The target is a bacterial nucleotidyltransferase domain-containing protein.

Target sequence: MGSLDQATLSADERTVLERFVDTLHLRLGDELDAVWLFGSRARGERVTALSDVDVLVIAKDATWSGSTRIHEALHDVAHEVALSKVAWAFSVHVHDSSWIDQRRAIESFFVAEVDRDHIDLTPA

Starting nanobody sequence: EVQLVESGGGLVQAGGSLRLSCVASGITLSIFYLAWYRQPPGNERDWVATIFKDYTDYADSVKGRFTVSRDNAKNTLYLQMNSLEPEDTATYYCWDKFNHIWGQGTLVTVSS

All structures and binding outcomes here are computed, and none has been measured.

## Mutant 1: Y33E

What does Y33E do in the binder's CDR1?

Prediction: This mutant is expected to be a weaker binder than the starting design, our first reference. Y33 lies against target H71, H75 and W88 and hydrogen-bonds to H75. Glutamate yields no reliable pose, perhaps because a small, charged side chain cannot cover those rings.

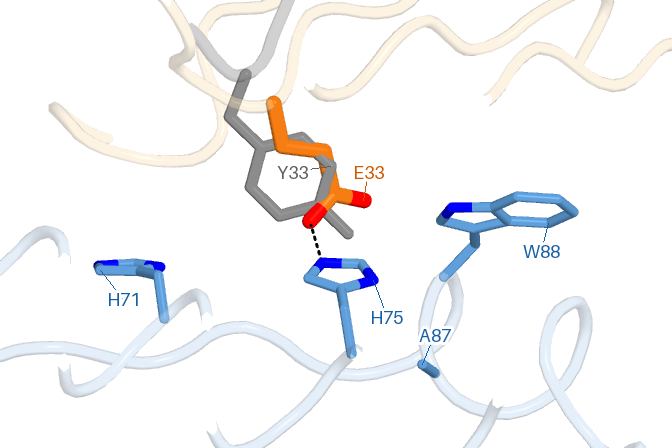
Y33E, with the old side chain in gray, the new one in orange, and target H71, H75, A87 and W88 in blue. Each close-up shows one of several predicted models, with close polar atoms joined by dashes; a bond that most other predictions lack is treated as absent in the text.

## Mutant 2: K53G

What if K53G removes a CDR2 side chain?

Prediction: A weaker binder is expected. K53 rests against target E72 and forms a salt bridge with it. Glycine can do neither, and the mutant's placement is uncertain.

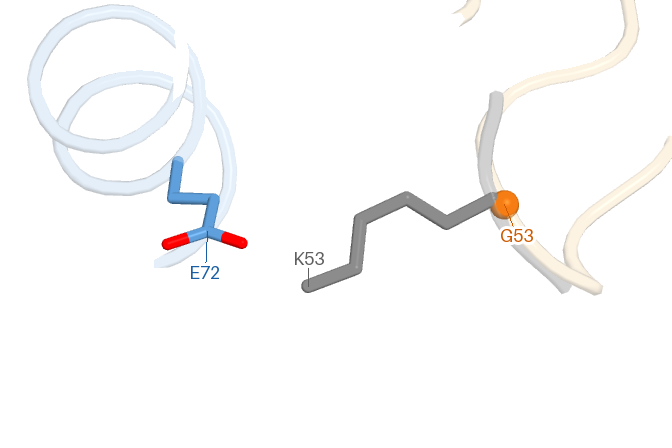
K53G overlaid on the reference pose, beside target E72.

## Mutant 3: T50A

How does T50A in CDR2 fare?

Prediction: It is expected to be a much stronger binder and becomes the reference. Both residues touch target W88, but the smaller alanine may let the surfaces settle together. Binder Y55 gains contact with target H75, binder K97 packs against W88, and binder D60 forms a salt bridge with target K85. Binder D57 loses its hydrogen bond to W88.

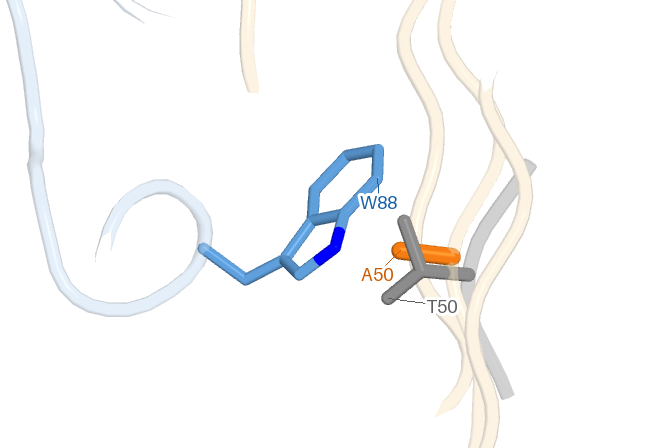
T50A beside target W88.

## Mutant 4: Y33W

What happens when Y33W enlarges a CDR1 ring?

Prediction: The result is expected to be a much weaker binder. Tyrosine fits against target H71, H75 and W88, whereas tryptophan gives no dependable pose. Being aromatic is apparently not enough here.

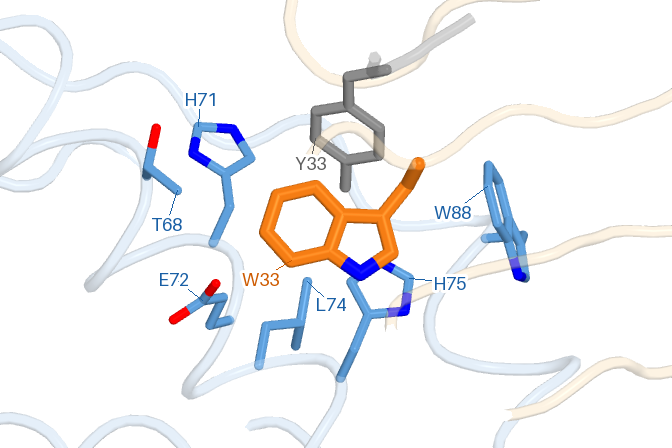
Y33W among target T68, H71, E72, L74, H75 and W88.

## Mutant 5: F98W

And a larger ring in CDR3, with F98W?

Prediction: This is expected to be about as strong a binder as the reference, which stays. F98 touches target W64, S67 and H71. Tryptophan adds target T68, and binder D57 gains hydrogen bonds to target S84 and W88. The site seems to accept extra bulk without rewarding it.

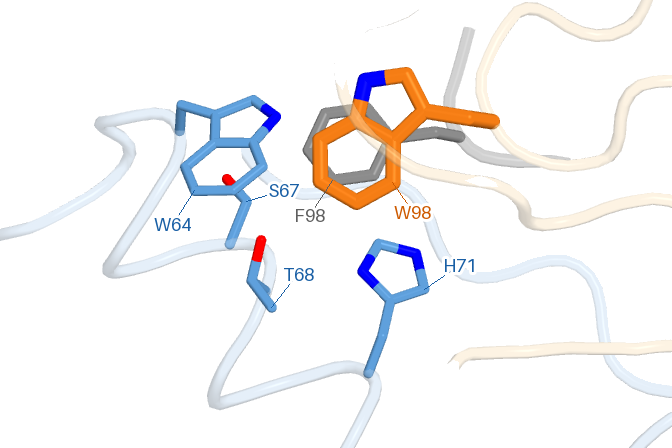
F98W against target W64, S67, T68 and H71.

## Mutant 6: F52T

What comes of F52T in CDR2?

Prediction: A far weaker binder is expected. F52 spreads over target H71, E72 and H75 on one helix and also reaches target W88. Threonine is probably too short to span that surface, and no convincing pose emerges.

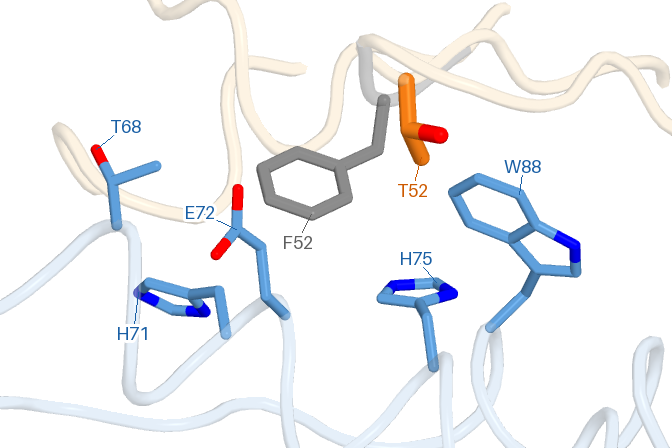
F52T overlaid on the reference pose, with target T68, H71, E72, H75 and W88.

## Mutant 7: Y33H/Y58Q/F98T

How does Y33H/Y58Q/F98T, one change per CDR, turn out?

Prediction: It is expected to be a much weaker binder, and it cannot be placed reliably. In the reference, binder Y33 and F98 cover target H71 and its neighbours, while binder Y58 makes a backbone hydrogen bond to target K85. Shrinking the aromatic surface is a plausible cause, though the three effects cannot be separated.

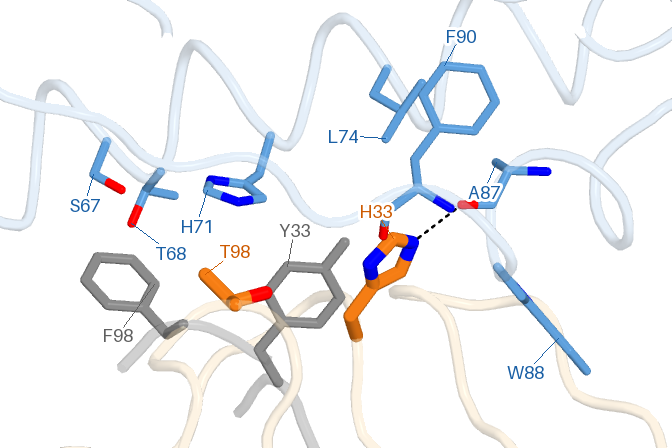
Y33H and F98T with target S67, T68, H71, L74, A87, W88 and F90.

## Mutant 8: L29I/I51L/H100Q

What about L29I/I51L/H100Q, also spread across the CDRs?

Prediction: This combination is expected to be a far weaker binder. Binder H100 hydrogen-bonds to target S91, H93 and the V92 backbone, while glutamine only grazes H93. Binder position 29 loses target W64, and position 51 stays at the fringe of target W88. The lost bonds to the target strand may matter most, but H100Q is not tested alone.

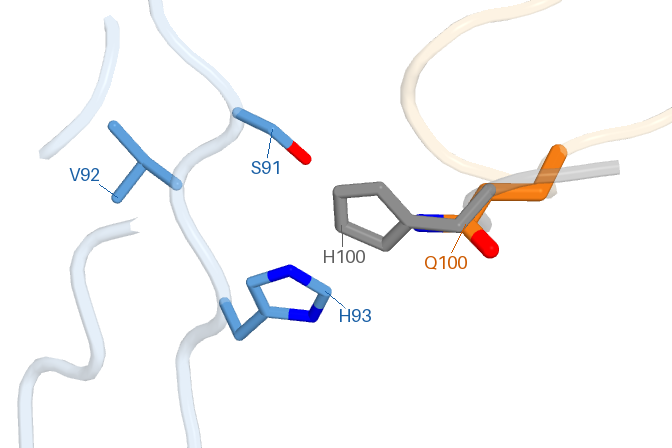
H100Q beside target S91, V92 and H93.

## Mutant 9: F52R

What if F52R puts a positive charge in CDR2?

Prediction: The mutant is expected to be a much weaker binder. Arginine keeps target H75 and forms a salt bridge with D76, but gives up target H71, E72 and W88. The pose shifts, and binder Y33 loses its H75 hydrogen bond and W88 contact. The new charge pair seems a poor trade for broad ring packing.

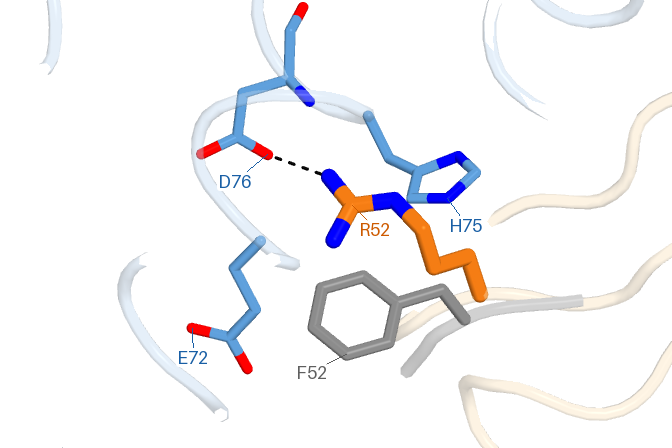
F52R with target E72, H75 and D76, the reference binder overlaid on the new pose.

## Mutant 10: Y55P

How does CDR2 respond to Y55P?

Prediction: A much weaker binder is expected, with no trustworthy pose. Y55 contacts target H75, H79 and W88 and hydrogen-bonds to target D76. Proline lacks that reach and may also distort the loop.

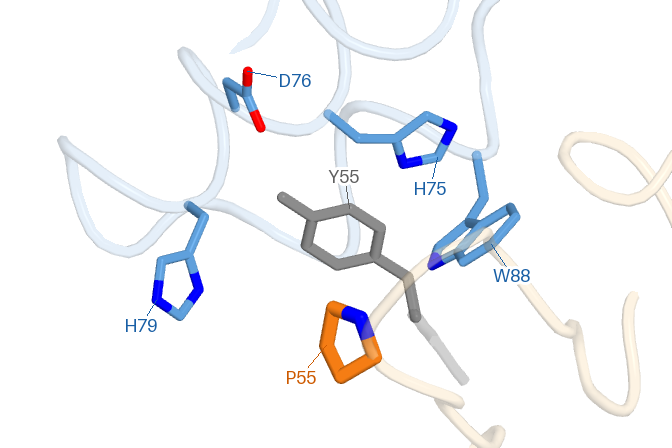
Y55P overlaid on the reference pose, with target H75, D76, H79 and W88.

## Mutant 11: K53H

What is the effect of K53H in CDR2?

Prediction: It is expected to be a weaker binder. Histidine still touches target E72, but a hydrogen bond replaces the salt bridge, and binder K63 comes near the like-charged target K85. Together with K53G, this suggests that position 53 benefits from a full positive charge.

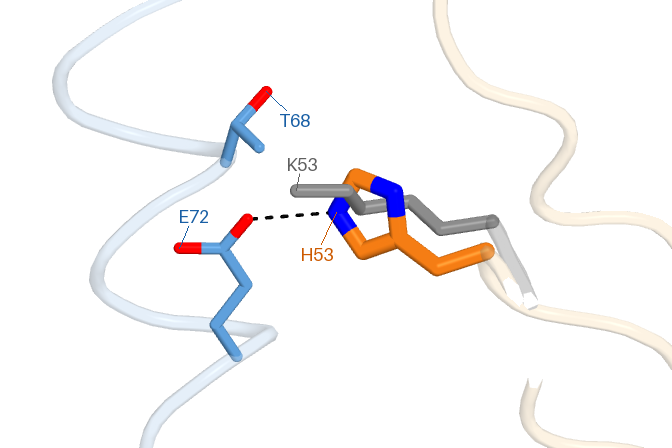
K53H beside target T68 and E72.

## Mutant 12: Y55E

What happens with an acid in CDR2, through Y55E?

Prediction: This one is expected to be a far weaker binder. Glutamate retains target W88 but loses target H75, H79 and D76, possibly repelled by D76. Binder Y58 and D60 also lose their bonds to target K85.

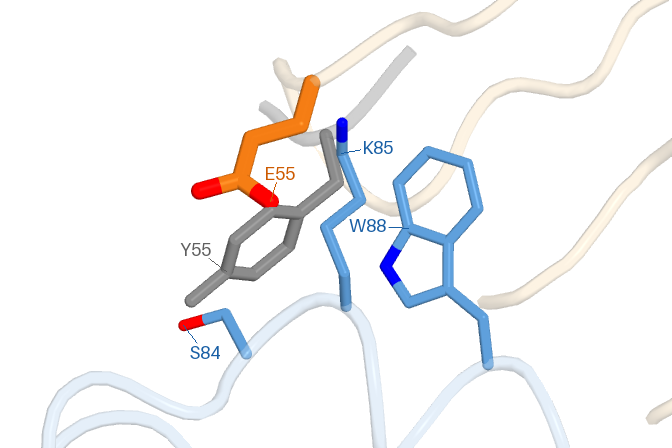
Y55E with target S84, K85 and W88, the reference binder overlaid on the new pose.

## Mutant 13: L29W

What does L29W do in CDR1?

Prediction: A stronger binder is expected, so L29W joins T50A in the reference. L29 touches target W64, yet tryptophan has no consistent target contact. Binder I31 now meets target T68, and binder D57 hydrogen-bonds to target W88. The effect may be indirect, since the contacts at position 29 do not explain it.

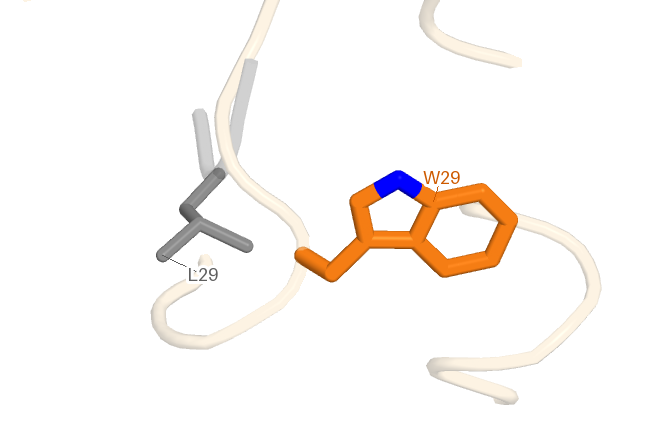
L29W, with the reference binder overlaid on the new pose and no target residue near enough to draw.

## Mutant 14: I51K

How does I51K in CDR2 compare?

Prediction: It is expected to be a similarly strong binder, and the reference stays. Either side chain only brushes target W88, which may be why a charge is tolerated. Binder D57 gains a hydrogen bond to target S84, while binder I31 and Y55 lose some packing.

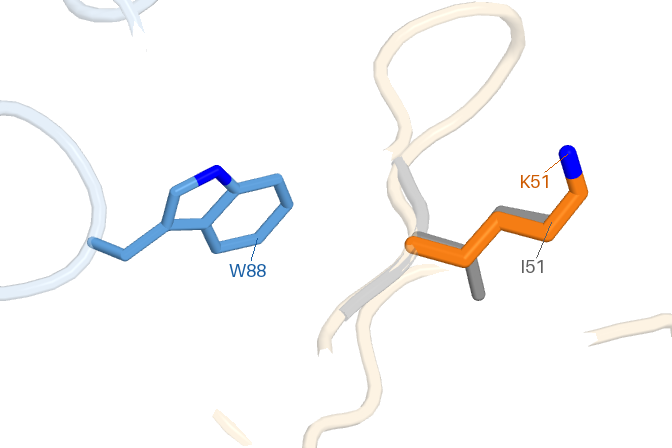
I51K near target W88.

## Mutant 15: I51K/W95H/F98M

What if that change comes with two in CDR3, as I51K/W95H/F98M?

Prediction: The combination is expected to be a stronger binder, and all three changes enter the reference. Like phenylalanine, M98 contacts target W64, S67, T68 and H71. Binder K51 remains marginal, and position 95 has no stable target contact before or after. Binder W29 and F32 gain target W64, and binder F52 gains target T68, although binder I31 and Y55 again lose packing. Flexible methionine might let its neighbours settle, but no single change can take the credit.

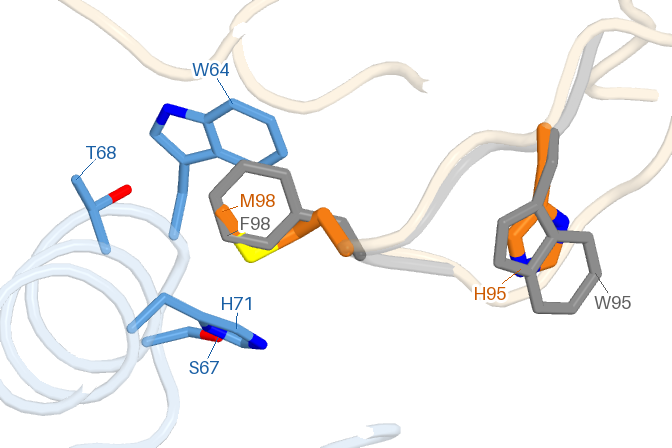
F98M and W95H with target W64, S67, T68 and H71.

## Mutant 16: Y33W

How does Y33W fare in this reference's CDR1?

Prediction: Again, a much weaker binder is expected. This time tryptophan sits against target H71, H75 and W88, but lacks tyrosine's hydrogen bond to H75. The hydroxyl, the ring size or both probably matter.

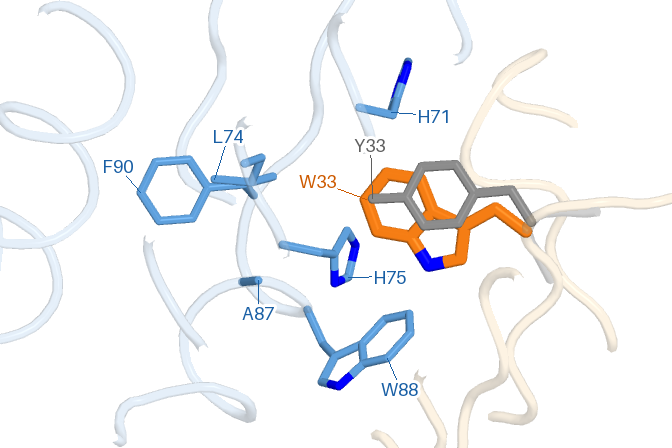
Y33W among target H71, L74, H75, A87, W88 and F90.

## Mutant 17: F52P

What follows from F52P in CDR2?

Prediction: It is expected to be a far weaker binder. Proline keeps only target W88, losing target T68, H71, E72 and H75, and binder Y33 loses its H75 hydrogen bond. A new salt bridge from binder K53 to target D76 apparently cannot make up for the missing ring.

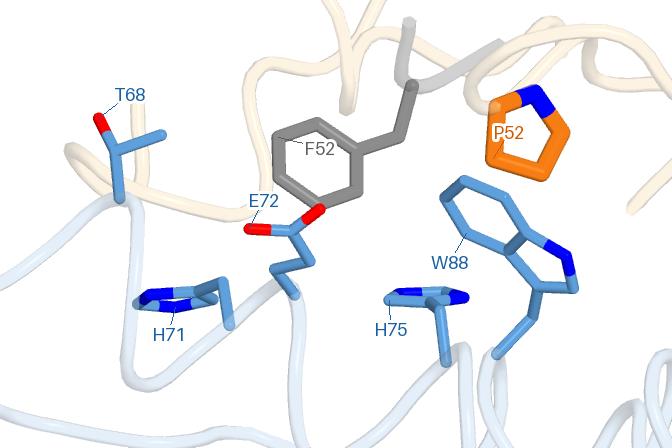
F52P with target T68, H71, E72, H75 and W88.

## Mutant 18: A50T

What if A50T restores the original CDR2 residue?

Prediction: The reversal is expected to be a weaker binder. Threonine still touches target W88, but binder K97 no longer packs there, and binder D57 trades its hydrogen bond with target S84 for a salt bridge with target K85. Both directions of this swap suggest that the smaller residue fits better.

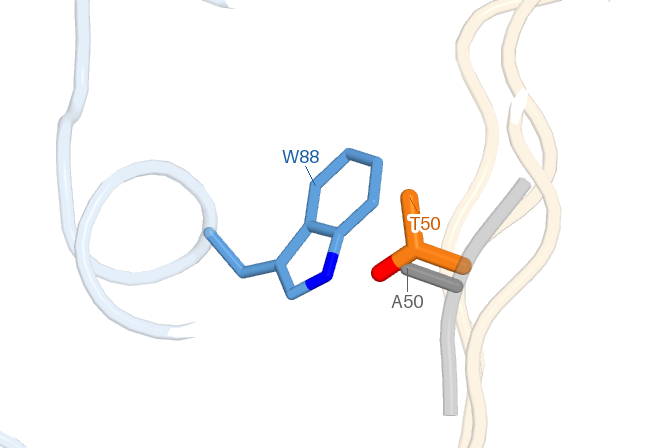
A50T beside target W88.

## Mutant 19: Y55F

What happens when Y55F removes a hydroxyl from CDR2?

Prediction: A binder of about equal strength is expected, and the reference keeps Y55. Phenylalanine preserves the packing against target H75 and H79 but drops the hydrogen bond to target D76. The ring therefore seems to do most of the work.

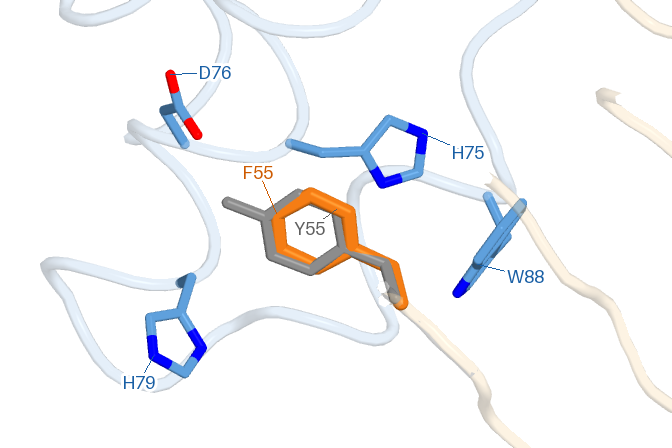
Y55F with target H75, D76, H79 and W88.

## The resulting design

The best design carries L29W/T50A/I51K/W95H/F98M. It is expected to be a much stronger binder than the starting nanobody, and its interface is modelled with confidence.

Final sequence: EVQLVESGGGLVQAGGSLRLSCVASGITWSIFYLAWYRQPPGNERDWVAAKFKDYTDYADSVKGRFTVSRDNAKNTLYLQMNSLEPEDTATYYCHDKMNHIWGQGTLVTVSS

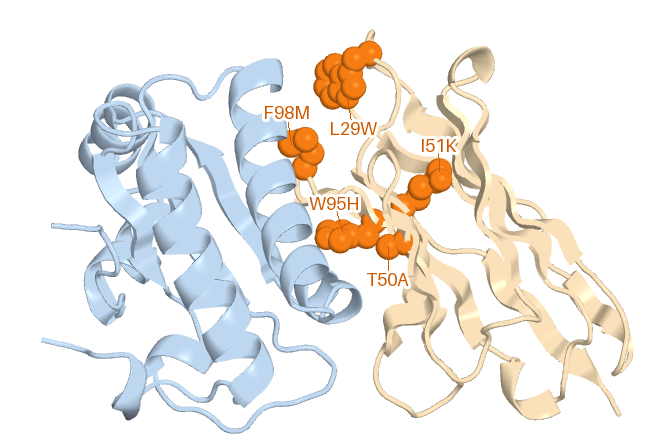
The final complex, with the target in pale blue, the binder in pale orange and the changed side chains as orange spheres.

## What this target wants

The predictions favor aromatic rings over the helical surface around target H71, H75, H79 and W88: tyrosine at binder position 33, phenylalanine at 52, and either at 55. Beside target W88, they prefer a small alanine at binder position 50, and opposite target E72, a positive lysine at 53.

Near target W64, they favor tryptophan at binder position 29 and accept phenylalanine, tryptophan or methionine at 98. Binder H100 looks worth keeping for its hydrogen bonds to the target's S91–H93 strand, although the evidence for it, as for H95 and M98, comes from combined changes.

The predictions argue against shrinking or enlarging binder Y33, removing the charge at 53, or replacing the rings at 52 and 55 with proline or a charged residue, even when a new salt bridge appears.